# Mutations at the interface between an antibody Fv and a DUF5666 protein

Target, a DUF5666 domain-containing protein from a Gemmatimonadales bacterium: MSKLLIGAGVLTGALHHGWADYDSDRAFTLEGTIRKVEYVNPHVLVQVRPAADTTRIWLAVLAPPSRMTRRGLPQDSVRVGQSATLYGYPHREHSDEMRTERITIGDRTTELR

Starting antibody Fv: VH: QVQLVQSGAEVKKPGESVKVSCKASGYTPNFPKFHWVRQAPGQGLEWMGWIYINDGNTQYNEKFKGRVTITADKSTSTAYMELSSLRSEDTAVYYCARFPFILDYWGQGTTVTVSS VL: DIQMTQSPSSLSASVGDRVTITCKASQNIGEDLAWYQQKPGKAPKLLISSATSLTSGVPSRFSGSGSGTDFTLTISSLQPEDFATYFCQQDFGTSLTFGQGTKVEIK

The site spanned target strands and their adjoining loops. In the starting design, VL Glu31, Asp32 and Asp91 faced the target's basic Arg35, Lys36 and Arg49, while VH Lys33 paired with target Glu38. VH Phe101 and Ile102 covered a largely hydrophobic surface that included target Leu45, Ile57 and Leu59.

Residues are numbered sequentially along each chain, and the antibody's are marked VH or VL. All structures and effects described here were predicted by a structural model and, though likely, remain unverified.

## 1. VH Asn30Ile

VH Asn30, in CDR-H1, hydrogen-bonded to target His43 and lay against Val61. With isoleucine there, the modelled interaction was essentially unchanged, and the mutation was not kept. The new side chain rested on the same target residues, so nonpolar contact may have offset the lost hydrogen bond.

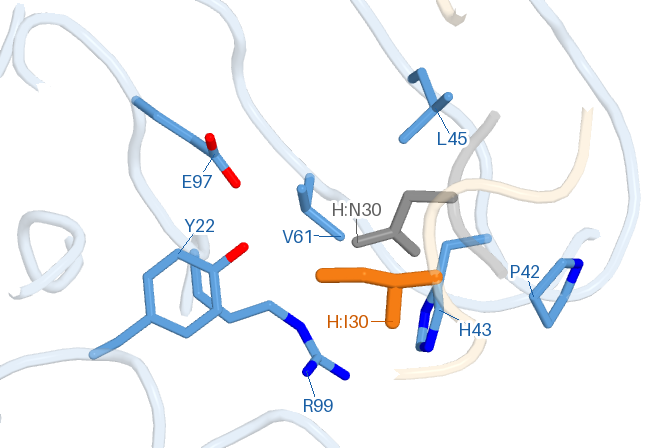
VH Asn30Ile near target His43 and Val61, with the old side chain in gray, the new one in orange and target residues in blue. Only one of the repeated predictions is pictured each time, with dashes for its possible hydrogen bonds; a bond that most other predictions lack is treated as absent in the text.

## 2. VH Pro32Val/Phe101Arg

VH Pro32 in CDR-H1 grazed target Val40 and Asn41, whereas VH Phe101 in CDR-H3 lay across target Lys36, Glu38, Leu45, Val46, Gln47 and Leu59. This mutant was expected to be a weaker binder than the starting design and was dropped. It could not be placed reliably on the target. Arginine probably suited the partly hydrophobic surface beside Lys36 poorly, although the valine may have contributed.

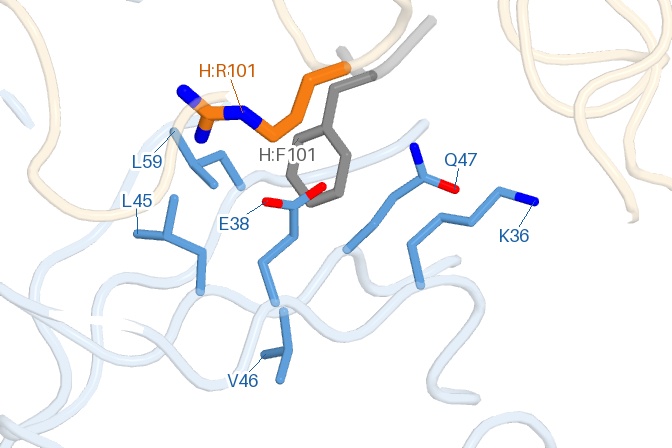
VH Phe101Arg overlaid on the earlier design's pose, with target Lys36, Leu45 and Leu59.

## 3. VL Thr52Asn

VL Thr52, in CDR-L2, made only marginal contact with target Arg49 and Thr54. The modelled interaction got stronger with asparagine, making this the best design so far. The new residue brushed the same neighbors and target Thr55. An amide may suit this polar edge, but such light contacts did not explain the gain.

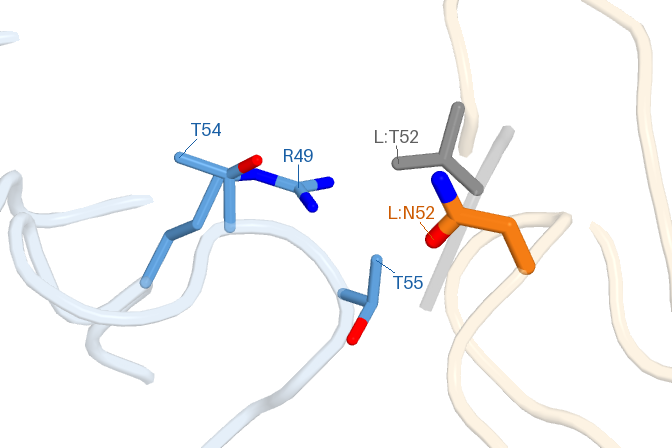
VL Thr52Asn beside target Arg49, Thr54 and Thr55.

## 4. VH Phe101Tyr/VL Ser50Arg

VH Phe101 covered the target strands around Leu45 and Leu59, and VL Ser50 in CDR-L2 sat against target Ile57. Together, the mutations were expected to hurt severely, and neither was kept. No dependable binding geometry emerged. A long, positive side chain near target Arg49 could have caused crowding and repulsion, and the tyrosine hydroxyl may also have fitted poorly.

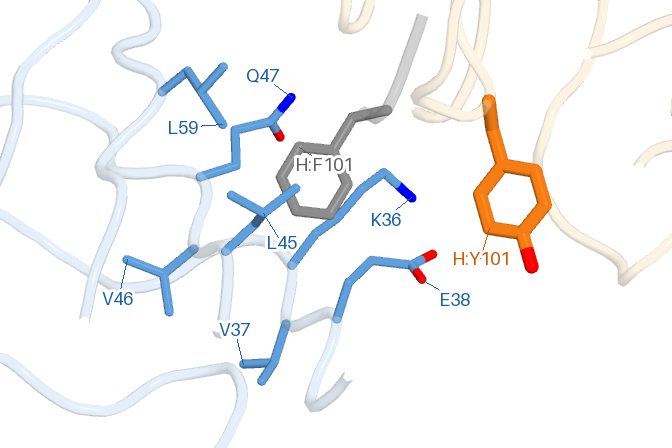
VH Phe101Tyr superimposed on the earlier design's pose, among target Glu38, Leu45, Gln47 and Leu59.

## 5. VL Ser53Ala

VL Ser53 in CDR-L2 hydrogen-bonded to the backbone of target Thr55 and touched Arg56 and Ile57. The alanine mutant was expected to be a stronger binder and became the best design so far. It gave up the hydrogen bond but stayed against Arg56 and Ile57. Burying a hydroxyl means stripping it of water, and beside a hydrophobic isoleucine that cost may have exceeded what the bond returned.

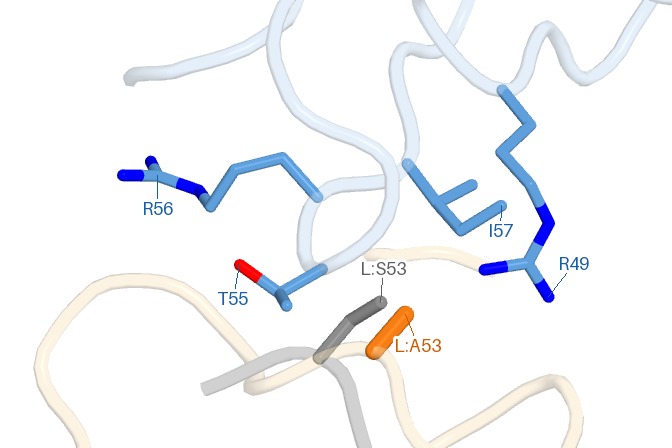
VL Ser53Ala with target Thr55, Arg56 and Ile57.

## 6. VL Ser49Arg

The framework residue VL Ser49 only just reached target Ile57. Arginine was expected neither to help nor to hurt, so serine stayed. The longer side chain lay along Ile57 and hydrogen-bonded to its backbone, a gain perhaps cancelled by the cost of immobilizing a flexible, charged residue.

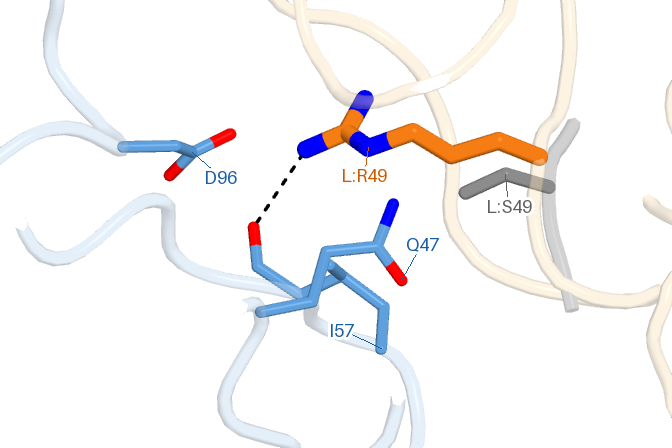
VL Ser49Arg near target Gln47, Ile57 and Asp96.

## 7. VH Asn54Gln/Tyr105His

VH Asn54 in CDR-H2 hydrogen-bonded to the backbone of target Asn41, and VH Tyr105 in CDR-H3 skimmed target His94. The modelled interaction held about level, and the pair was not adopted. Glutamine traded the hydrogen bond for contact with target Pro42, while histidine found no consistent partner. The exchange may have been roughly even, with little to lose at VH position 105.

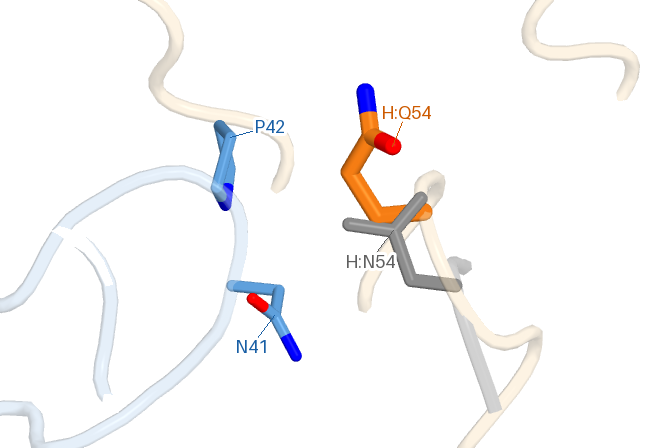
VH Asn54Gln beside target Asn41 and Pro42.

## 8. VH Lys33Tyr/Phe101Leu

VH Lys33 in CDR-H1 formed a salt bridge with target Glu38, and VH Phe101 contacted target Lys36, Val46, Gln47 and Leu59. The modelled interaction got much weaker, and the mutant was discarded. Its position on the target was uncertain. Removing a complementary charge and a broad aromatic face together probably undermined the center of the interface, though their shares could not be separated.

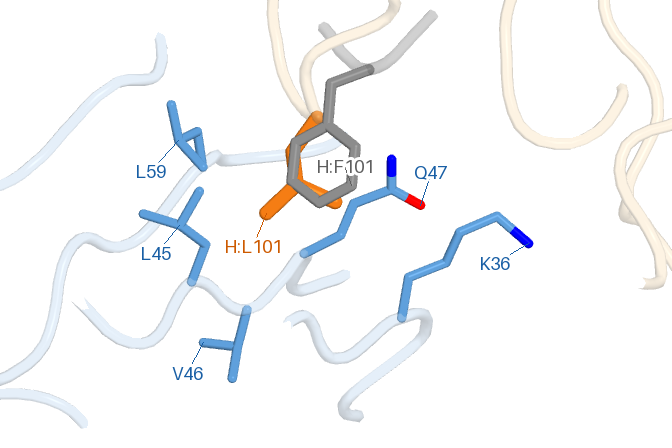
VH Phe101Leu laid over the earlier design's pose, with target Lys36, Val46, Gln47 and Leu59.

## 9. VH Tyr27Trp/Phe101Tyr

VH Tyr27 in CDR-H1 leaned on target His94 and hydrogen-bonded to Glu97, while VH Phe101 met target Lys36, Val46, Gln47 and Leu59. These substitutions were expected to hurt and were not kept.

Tryptophan made no lasting contact. The new tyrosine hydrogen-bonded to target Glu38 and still touched Gln47, but left Lys36, Val46 and Leu59. Elsewhere, VH Tyr105 gained a hydrogen bond to target His94, and VL Ser50 lost one to target Gln47. The added hydroxyl may have drawn the ring away from its hydrophobic partners.

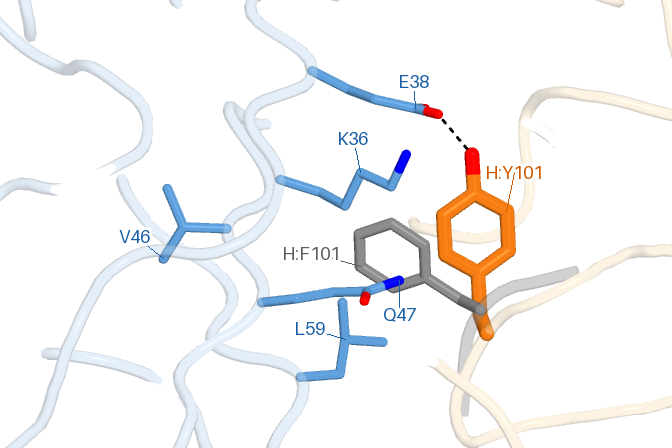
VH Phe101Tyr among target Lys36, Glu38, Gln47 and Leu59.

## 10. VH Phe31Trp/VL Ser50Gly

VH Phe31 in CDR-H1 rested on target Leu59. VL Ser50 touched target Ile57, hydrogen-bonded to Gln47 and made a backbone hydrogen bond with Arg49. The combination was expected to help, and it became the best design so far.

Tryptophan stayed on Leu59, and glycine kept only the backbone bond. VH Phe101 lost contact with target Val46 and Leu59, and VL Asp91 lost its salt bridge to target Lys36, so the contacts did not account for the gain. A larger ring or more room at CDR-L2 might have improved the fit, but neither mutation was tested alone.

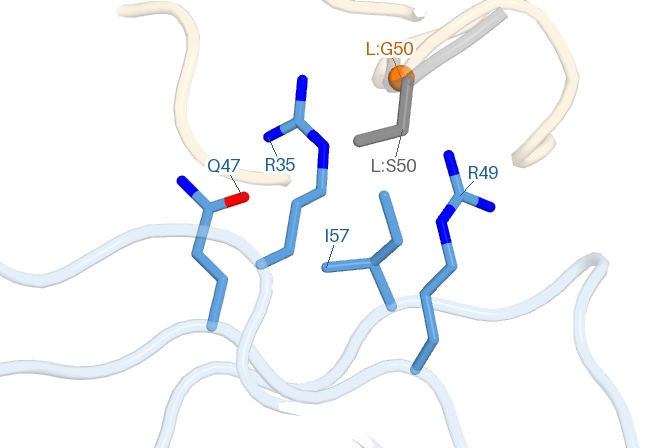
VL Ser50Gly near target Gln47, Arg49 and Ile57.

## 11. VH Tyr52Lys/Phe101Asn

VH Tyr52 in CDR-H2 hydrogen-bonded to target Glu38 and covered Val40, and VH Phe101 now lay against target Gln47. The mutant was expected to be a weaker binder and was set aside. Lysine formed a salt bridge with Glu38, but asparagine made only glancing contact with target Arg35, Lys36 and Gln47. The new charge pair apparently could not make up for the lost aromatic surfaces.

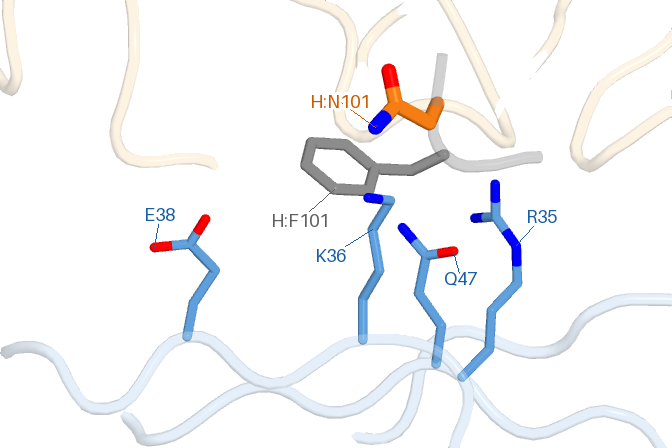
VH Phe101Asn with target Arg35, Lys36, Glu38 and Gln47.

## 12. VH Tyr27Gly

In the best design so far, VH Tyr27 lay against target Asp21. Removing its side chain made no clear difference to the modelled interaction, and tyrosine was retained. Glycine had no stable contact, while VL Asp91 regained its salt bridge with target Lys36. The ring therefore seemed dispensable, unless the restored bridge masked its loss.

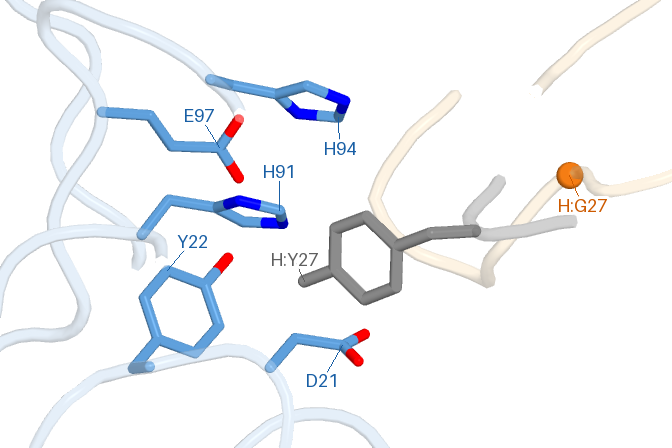
VH Tyr27Gly near target Asp21, Tyr22, His94 and Glu97.

## 13. VH Tyr27His/Ile102His

VH Tyr27 touched target Asp21, and VH Ile102 in CDR-H3 sat on target Ile57, Trp58 and Leu59. Predicted binding stayed about the same, so neither histidine was carried forward. VH His27 scarcely reached Asp21, while VH His102 contacted target Leu59 and Asp96 and hydrogen-bonded to the backbones of Ser95 and Asp96. VH Pro32 also met target Pro42, and VL Glu31 gained a backbone hydrogen bond with target Arg35. These additions may have balanced the lost hydrophobic contact.

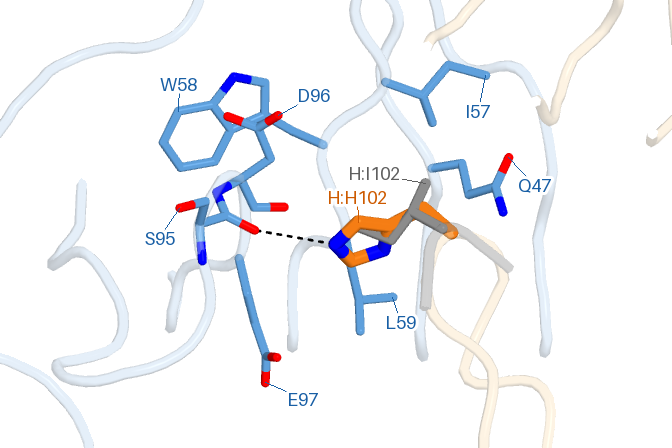
VH Ile102His among target Ile57, Leu59, Ser95 and Asp96.

## 14. VH Tyr27Lys/VL Asp91Ile

VH Tyr27 rested on target Asp21. VL Asp91, in CDR-L3, made a salt bridge with target Arg35 and a backbone hydrogen bond with Lys36. A far weaker binder was expected from this pair, and it was rejected. The model gave no trustworthy arrangement of the complex. Because VH position 27 had tolerated glycine and histidine, the likelier cause was replacing an acid with a hydrophobic residue beside the basic patch, although an effect of the lysine was not excluded.

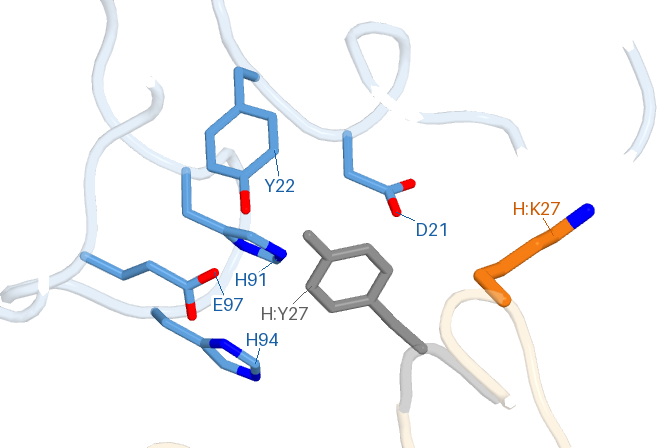
VH Tyr27Lys overlaid on the earlier design's pose, with target Asp21, His94 and Glu97.

## 15. VH Pro32Phe/Asn54Phe

VH Pro32 lightly contacted target Val40, Asn41 and Leu45, and VH Asn54 hydrogen-bonded to the backbone of Asn41. With phenylalanine at both positions, the modelled interaction got stronger, and the mutant became the best design so far.

VH Phe54 lay over target Asn41 and Pro42, whereas VH Phe32 had no persistent target contact. VH Trp31 extended onto target Pro42 and Val61, VH Tyr27 left target Asp21 to hydrogen-bond with Glu97, and VH Asn30 lost hydrogen bonds to target Tyr22 and His43. Broader aromatic coverage of the Pro42 loop plausibly explained the gain, and either mutation could have contributed.

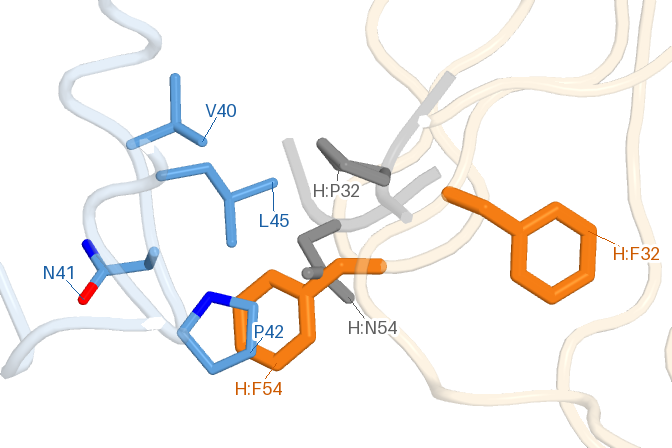
VH Pro32Phe/Asn54Phe with target Val40, Asn41, Pro42 and Leu45.

## 16. VL Asp91Glu

VL Asp91 now formed salt bridges with target Arg35 and Lys36, plus a backbone hydrogen bond with Lys36. The longer acid left the modelled interaction much as it was, and aspartate remained. Glutamate kept only the backbone bond, while VH Phe101 regained contact with target Val46. Negative charge near the basic patch may thus have mattered more than exact salt-bridge geometry.

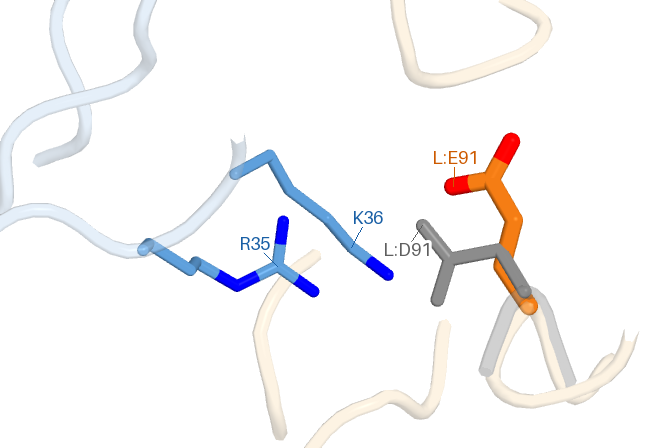
VL Asp91Glu beside target Arg35 and Lys36.

## 17. VH Asn30Ile/Tyr52Arg

VH Asn30 grazed target Pro42, while VH Tyr52 covered target Val40 and Asn41 and hydrogen-bonded to the Asn41 backbone. The modelled interaction got weaker, and the mutations were dropped. Isoleucine reached target Leu15 and Pro42, arginine retained only Val40, and VL Ser56 gained a hydrogen bond to target Ser95. Since VH Asn30Ile alone had been neutral in the starting design, losing the tyrosine was the more probable cause.

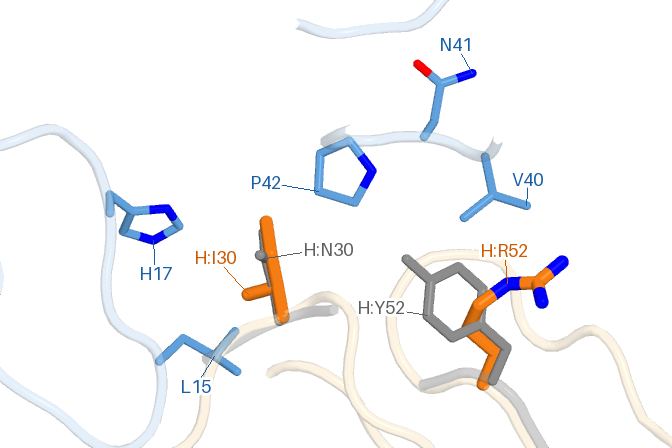
VH Asn30Ile/Tyr52Arg near target Leu15, Val40, Asn41 and Pro42.

## The final design and the target's preferences

The best design overall was mutant 15, which carried VH Phe31Trp/Pro32Phe/Asn54Phe and VL Ser50Gly/Thr52Asn/Ser53Ala. It was expected to be a much stronger binder than the starting Fv, and its interface was modelled with confidence.

Final sequence: VH: QVQLVQSGAEVKKPGESVKVSCKASGYTPNWFKFHWVRQAPGQGLEWMGWIYIFDGNTQYNEKFKGRVTITADKSTSTAYMELSSLRSEDTAVYYCARFPFILDYWGQGTTVTVSS VL: DIQMTQSPSSLSASVGDRVTITCKASQNIGEDLAWYQQKPGKAPKLLISGANALTSGVPSRFSGSGSGTDFTLTISSLQPEDFATYFCQQDFGTSLTFGQGTKVEIK

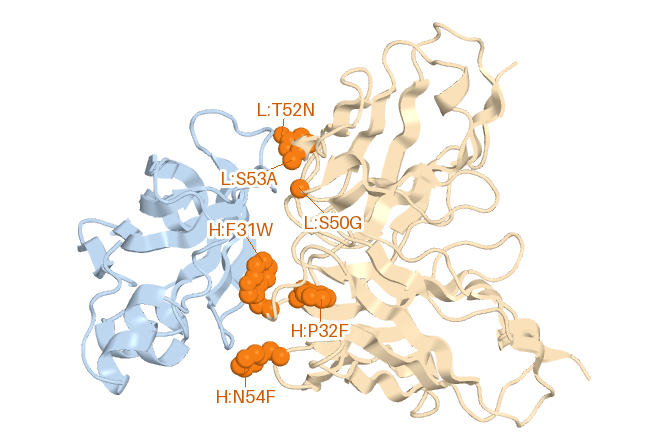
The final complex, with the target in pale blue, the antibody in pale orange and the side chains that differ from the start as orange spheres.

The predictions favored aromatic side chains over the target's hydrophobic strand surface and adjoining loop. VH Trp31 spanned target Pro42, His43, Leu45, Leu59 and Val61, VH Tyr52 and Phe54 covered target Val40 to Pro42, and VH Pro100 and Phe101 met target Leu59. Complementary charges bordered this region, with VH Lys33 at target Glu38, VL Asp32 and Asp91 at target Arg35 and Lys36, and VL Glu31 at target Arg49. In CDR-L2, the favored design had small residues, VL Gly50 and Ala53, alongside the polar VL Asn52, which ultimately hydrogen-bonded to target Arg49.

The predictions argued against replacing VH Phe101: every mutant that did so was expected to be a weaker binder, although each carried a second mutation. With the same caveat, they disfavored a basic residue at VH position 52 or VL position 50, and loss of the charge at VH Lys33 or VL Asp91. Extra hydrogen bonds were no assurance of a gain. Overall, the predictions favored broad aromatic contact in the center, matched charges around it and little bulk where CDR-L2 approached target Ile57.